Client: My target is an Lrp/AsnC family transcriptional regulator from a Nitrososphaerota archaeon, possibly just one domain of it, and my binder is an antibody Fv.

Target: MKAYVLMQVEPTKIEEVAEKIRGRGAGGGKCSSVDIVTGPYDIVCLCEGPDLKAISTCVLKCCCVAGVQRTTTCPVM

Starting design: VH: EVQLVESGGGLVQPGGSLRLSCAASGFTFSDYYIHWVRQAPGKGLEWVARILASTGRIRYADSVKGRFTISADTSKNTAYLQMNSLRAEDTAVYYCAKAKFPGSPHNLDVWGQGTLVTVSS VL: DIQMTQSPSSLSASVGDRVTITCRASQDDDGDGSNILAWYQQKPGKAPKLLIYWADTLESGVPSRFSGSGSGTDFTLTISSLQPEDFATYYCQQDYNLKLTFGQGTKVEIK

Predicted complex (target, then binder):
């Protein structure tokens, strides 16, 4: 199961946050790719896990680091 | 099989220079962080530096910044540690290690055998 | 800068004993440190071996008698029933401010 996590990040911390969250995992979920992007969001994460609970746990423990202002989790249909 | 092999260790005088090599095989070299970690005789592990060849992203420990340079040659699947202005406290076994996940600096899952650097008069 | 302090510095135990090693970070990292905390085993003359990553996840091929737990600043490695091959030095490791820091190590010796 996959979800994209759209992240808004403090402008001066975007690269630090991207490096910090790559390869993090928790509760059976992991951040399998992390890209810095243009547009209304700064970082797009692909989180993978066996179910939505695992993905949600990983978003909370993997992506919620200092400098992250907002996350929006978009499960893949 | 994933392997890392260090070479280039030896005896050097204080103020001298030495270049270590870390030859990698069995994985896509440019996608993974390669670290150098050292261990002084009878002491614990100390992280030294890391590089991600695909992006050129580099980090150093404060104890070596300005004296050591990490680099990579993707055509040879090899990382290097250029050590200048060596001091007695740099005496250690130097390991290279691979991070577990692509683009992630964390969790060192494969280590080389180590190469001994001795800085002595 | 962060310090990683392991307790105890050394211990003596018998085969079959339950062994607990703690690791304390002097500061929180930029989130819940549980997902970047790792444990390594090192035998004399050998390179370290990754045992546990993400604080509680066993590396492939590591026996189930090893377990990790903890969050924030306090982490624990447990060996539920010590075996002869487990006599080694154990290190915790965290990534803080994009720099890796190892604990000072805990030597586990046979009694």

How does it sit?

Consultant: Every structure and outcome here is a computed prediction, not an experimental measurement. Numbering runs sequentially along each chain; binder residues are marked heavy or light, and the rest are the target's.

Heavy R50, R57 and R59 form salt bridges with E19 on a target helix, and heavy Y33 hydrogen-bonds to it. Heavy CDR-H3 follows the target from E19 to G23. Light D30 and D32 pair with K20 and K61, while light N35, I36 and W54 gather around R24 on a strand. Light L98 rests against the helix.

Client: The first step is light N35->K, in CDR-L1. What happens?

Consultant: Predicted affinity falls. The asparagine lies against R24 and hydrogen-bonds to the backbone of K61. Lysine yields no reliable pose, perhaps because it brings positive charge between two basic residues. The starting design stays as the template, the best so far on which each step builds.

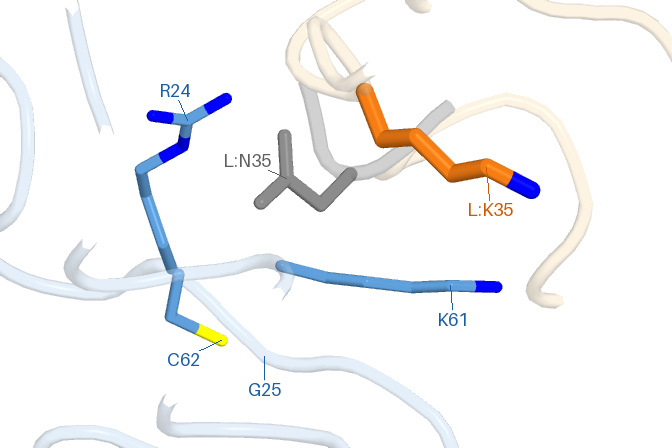
Light N35->K near the target's R24 and K61, with the old side chain gray, the new one orange and target residues blue. In every panel, a dashed line is a polar contact in that particular model; some don't hold up in repeat predictions, and the text doesn't count them.

Client: And heavy F101->E, in CDR-H3?

Consultant: That is computed to be about neutral, so it is not kept. Glutamate still touches G23 and adds a salt bridge to K30. However, heavy R59 loses its bridge to E19 and light W54 its bond to G23, so gains and losses may cancel.

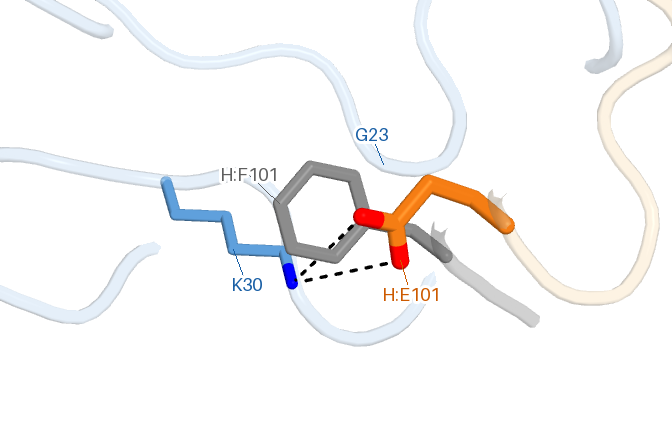
Heavy F101->E with the target's G23 and K30.

Client: What about light N35->A together with light A55->G?

Consultant: A large predicted gain, and both enter the template. Alanine gives up the bond to K61 but stays against R24. Light D30 gains a backbone hydrogen bond to R24, and light D32 a backbone-to-backbone bond with K61, suggesting that CDR-L1 settles closer. Light 55, in CDR-L2, has no lasting contact either way, but the credit cannot be divided.

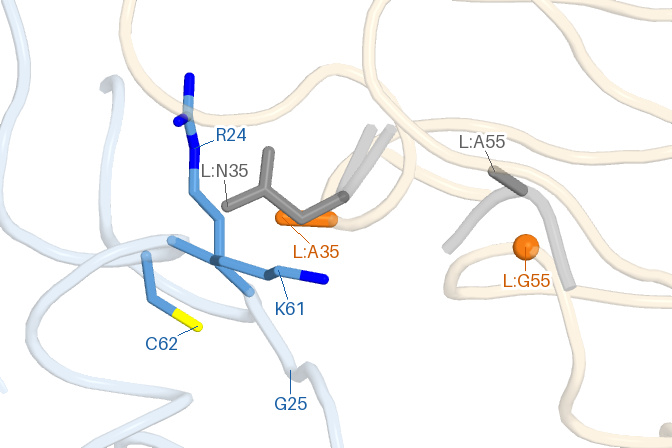
Light N35->A and A55->G, shown with the target's R24, G25 and K61.

Client: Next is heavy R59->D, in CDR-H2, with light D32->S, in CDR-L1.

Consultant: This is expected to be a much weaker binder. In the template, heavy R59 bridges to E19 and light D32 lies against K61. The variant has no dependable pose. An acid facing E19 and a lost negative charge beside K61 are both plausible causes.

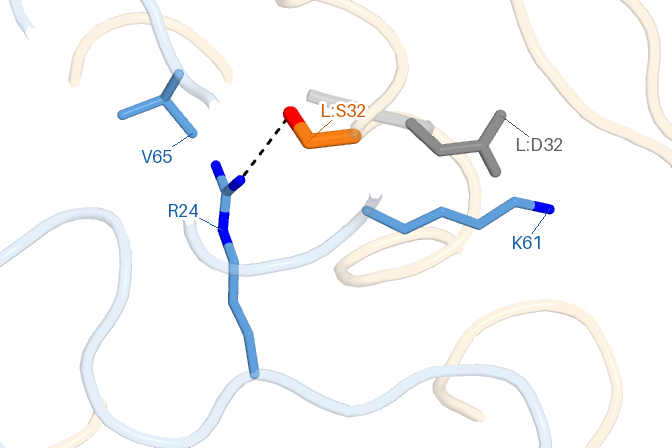
Light D32->S near the target's R24, K61 and V65.

Client: How do heavy R59->K and heavy S104->D fare?

Consultant: Together they are expected to hurt. Lysine keeps the charge but hardly reaches E19, and heavy Y33 and R50 lose their hold on it too. In CDR-H3, aspartate trades serine's bond to the R22 backbone for one to G23, plus a bridge to K30. That apparently cannot offset the loosening around E19.

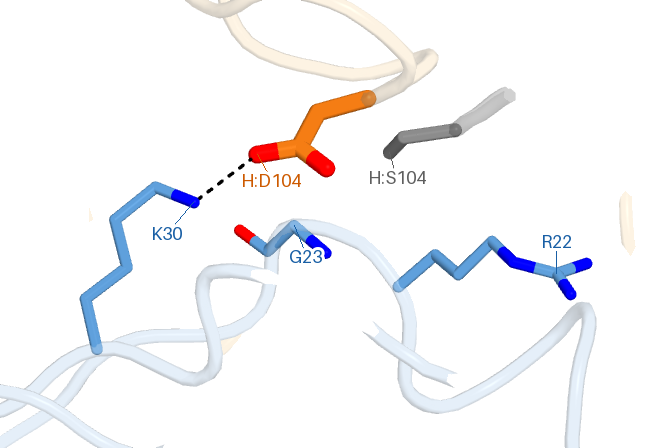
Heavy S104->D with the target's R22, G23 and K30.

Client: Suppose light G31->F is combined with light A35->N?

Consultant: The pair gives a predicted loss. Glycine only grazes the target, whereas phenylalanine presses on R24 and V65, and asparagine recovers its bond to K61. Yet the backbone bonds from light D30 to R24 and light D32 to K61 disappear. Either larger side chain might be displacing CDR-L1.

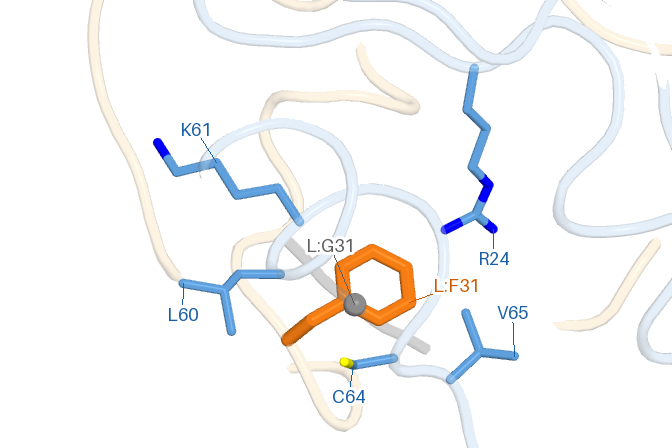
Light G31->F among the target's R24, K61, C64 and V65.

Client: And light G31->F with light W54->Y?

Consultant: Predicted affinity falls sharply. The tryptophan, in CDR-L2, covers R24, G25 and K30 and hydrogen-bonds to the G23 backbone. No trustworthy pose emerges for the variant. Tyrosine may not cover the strand as well, but the added bulk at light 31 could also be responsible.

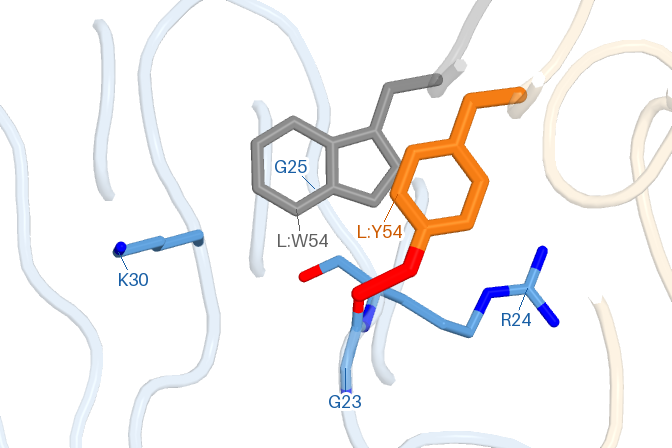
Light W54->Y beside the target's G23, R24, G25 and K30.

Client: What do heavy Y33->R and heavy G103->S do?

Consultant: They are computed to be unfavorable. In CDR-H1, arginine turns tyrosine's hydrogen bond with E19 into a salt bridge, while heavy 103, in CDR-H3, just brushes R22 either way. The contacts do not explain the loss, though another arginine may crowd an already positive cluster.

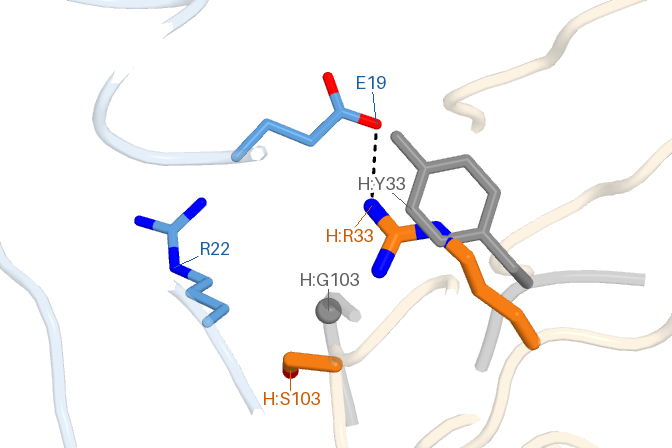
Heavy Y33->R and G103->S with the target's E19 and R22.

Client: What about light W54->T alone?

Consultant: A predicted loss. Threonine reaches only G25, giving up the contacts with R24 and K30 and the bond to G23. New links from light D32 to K61 and light A35 to G25 do not make up for it. The broad indole ring seems to suit this strand, where glycines leave the backbone exposed.

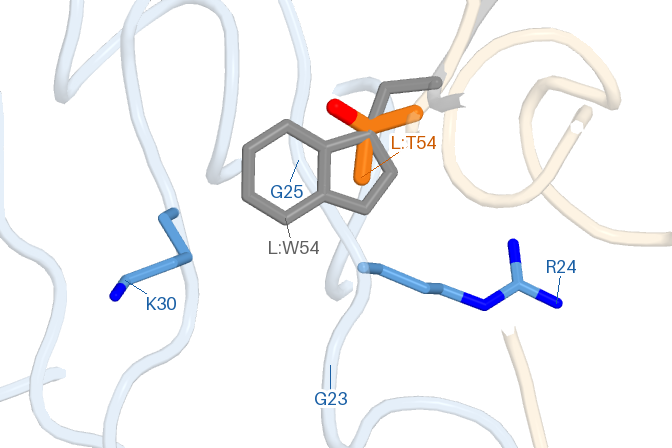
Light W54->T next to the target's G23, R24, G25 and K30.

Client: And light I36->T, in CDR-L1?

Consultant: Predicted affinity rises, and the change joins the template. Both residues lie against R24, so the contacts offer no clear reason. Threonine keeps the branched shape but is smaller and more polar, which may suit a charged neighbor.

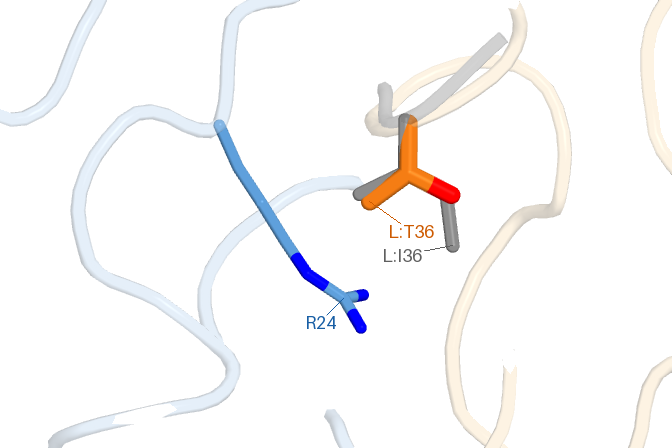
Light I36->T beside the target's R24.

Client: How about light D29->Y, in the same loop?

Consultant: It is expected to hurt. Neither residue holds a steady contact with the target here, so the cause is unclear. Removing negative charge from a loop that faces basic residues is one possibility.

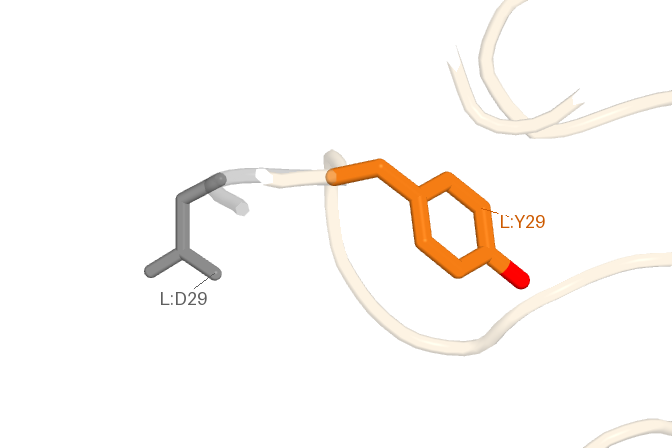
Light D29->Y, with the old binder laid onto the new pose and no target residue near enough to draw.

Client: What if light D30->E and light D32->E are made together?

Consultant: The result is expected to be a weaker binder. Light D30 bridges to K20 and hydrogen-bonds to the A66 backbone, and light D32 rests on K61. The glutamates make only glancing contacts. Charge is preserved, so the extra length probably spoils the fit at one or both positions.

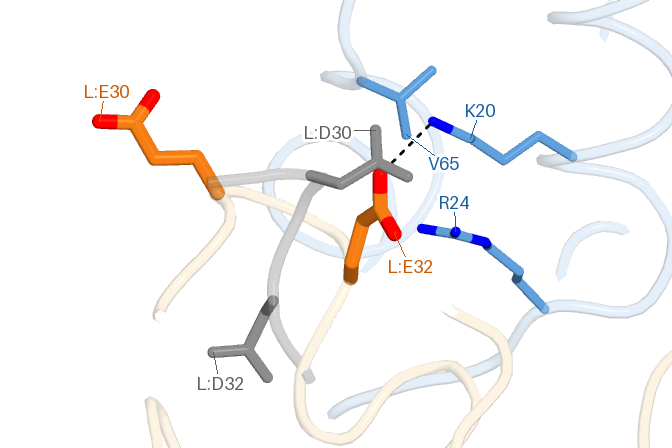
Light D30->E and D32->E near the target's K20, R24 and V65, with the old binder laid onto the new pose.

Client: And heavy F101->G?

Consultant: This is computed to be favorable and is carried into the template. By now the phenylalanine only skims G23, and glycine makes no stable contact. A like-charge approach between heavy R57 and R22 also goes away. Since glutamate was neutral here earlier, the ring looks dispensable, and glycine may let CDR-H3 relax.

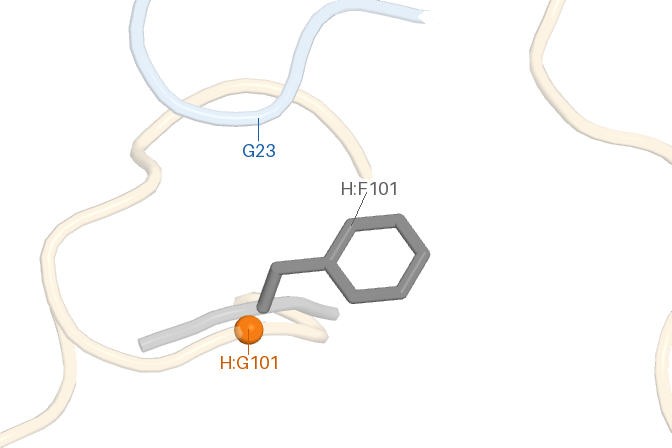
Heavy F101->G near the target's G23.

Client: What comes of heavy R59->E with light D29->L?

Consultant: A large predicted loss. Two salt bridges vanish: heavy R59 with E19, and light D29 with R24, which the current template makes. Neither replacement engages the target, and heavy H106 slips off K20 and G23. Both changes remove charge complementarity, so either could matter.

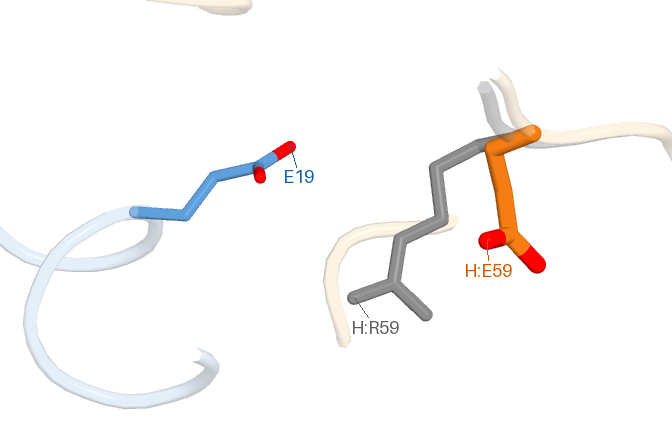
Heavy R59->E with the target's E19.

Client: And light T36->L?

Consultant: Predicted affinity drops steeply. Leucine still touches R24, but the backbone bonds from light D30 to R24 and light G31 to C64 are lost, as is the contact of heavy H106 with K20. Isoleucine and leucine both trail threonine, suggesting that a larger, greasier side chain here unsettles the loop.

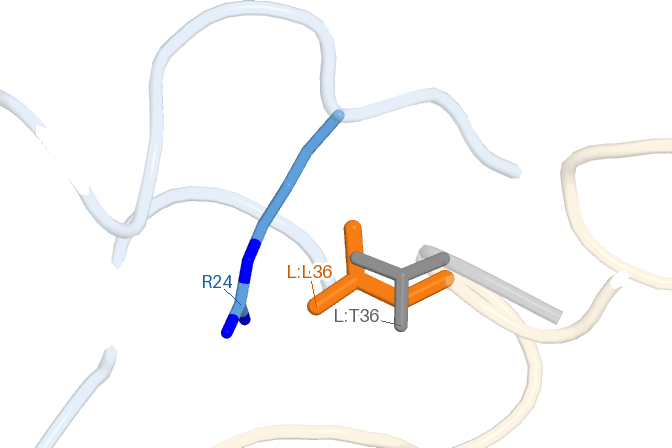
Light T36->L against the target's R24.

Client: How about heavy S104->G with light G31->L?

Consultant: They are expected to hurt badly. Heavy 104 loses its hydrogen bond to the R22 backbone. At light 31, leucine touches C64 but forfeits glycine's backbone bond with it, and light D30 loses its hold on R24 and A66. Both loops seem to be disturbed, so neither change takes the blame alone.

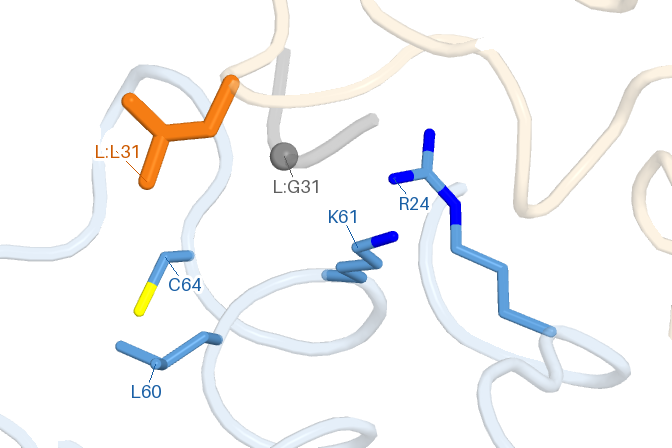
Light G31->L among the target's R24, L60, K61 and C64.

Client: And light L98->S, in CDR-L3?

Consultant: That is computed to be unfavorable. Leucine lies across E16, E19 and K20, probably against their hydrocarbon stems, while serine scarcely reaches E19. New links from light D29 to K20 and light D32 to R24 do not compensate.

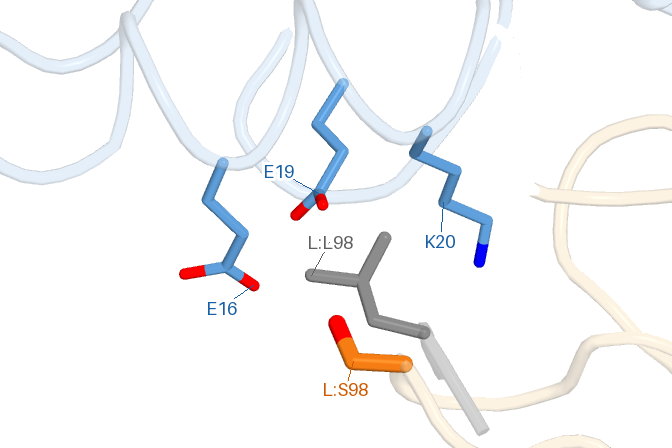
Light L98->S with the target's E16, E19 and K20.

Client: Which design comes out best overall?

Consultant: The template carrying light N35->A, A55->G and I36->T with heavy F101->G. It is expected to be a much stronger binder than the start, and its modelled interface is confident.

Final design: VH: EVQLVESGGGLVQPGGSLRLSCAASGFTFSDYYIHWVRQAPGKGLEWVARILASTGRIRYADSVKGRFTISADTSKNTAYLQMNSLRAEDTAVYYCAKAKGPGSPHNLDVWGQGTLVTVSS VL: DIQMTQSPSSLSASVGDRVTITCRASQDDDGDGSATLAWYQQKPGKAPKLLIYWGDTLESGVPSRFSGSGSGTDFTLTISSLQPEDFATYYCQQDYNLKLTFGQGTKVEIK

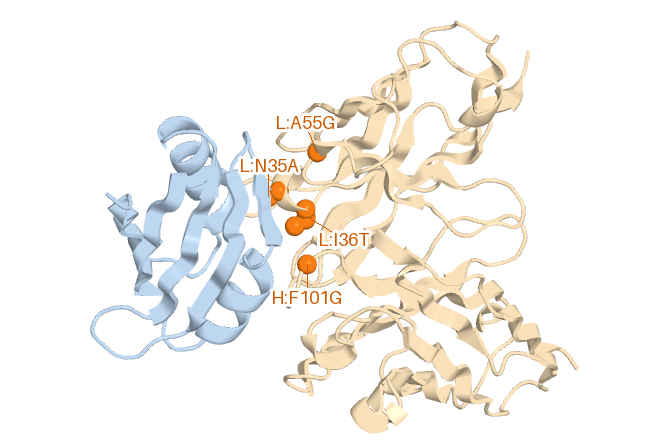
The whole final complex, with the target pale blue, the binder pale orange and the side chains that differ from the start as orange spheres.

Client: So what does this target want from a binder?

Consultant: The predictions favor a positive cluster around E19, made of heavy R50, R57 and R59 and supported by heavy Y33. Heavy S104 and H106 supply hydrogen bonds to the target backbone at K20 and R22. They also favor a broad aromatic at light 54 over the strand, and leucine at light 98 against the helix.

Facing K20, R24 and K61, they favor an acidic, compact CDR-L1: aspartates at light 29, 30 and 32, glycine at light 31, alanine at light 35 and threonine at light 36, which appear to let its backbone bond to the target. Heavy 101 needs no side chain.

Avoid lysine at light 35, leucine at light 36, and small replacements for light W54 or L98. Replacing heavy R59, enlarging light G31 and lengthening light D30 and D32 also look risky, though that evidence comes only from paired changes. An added salt bridge is not enough for a predicted gain, especially when existing contacts give way.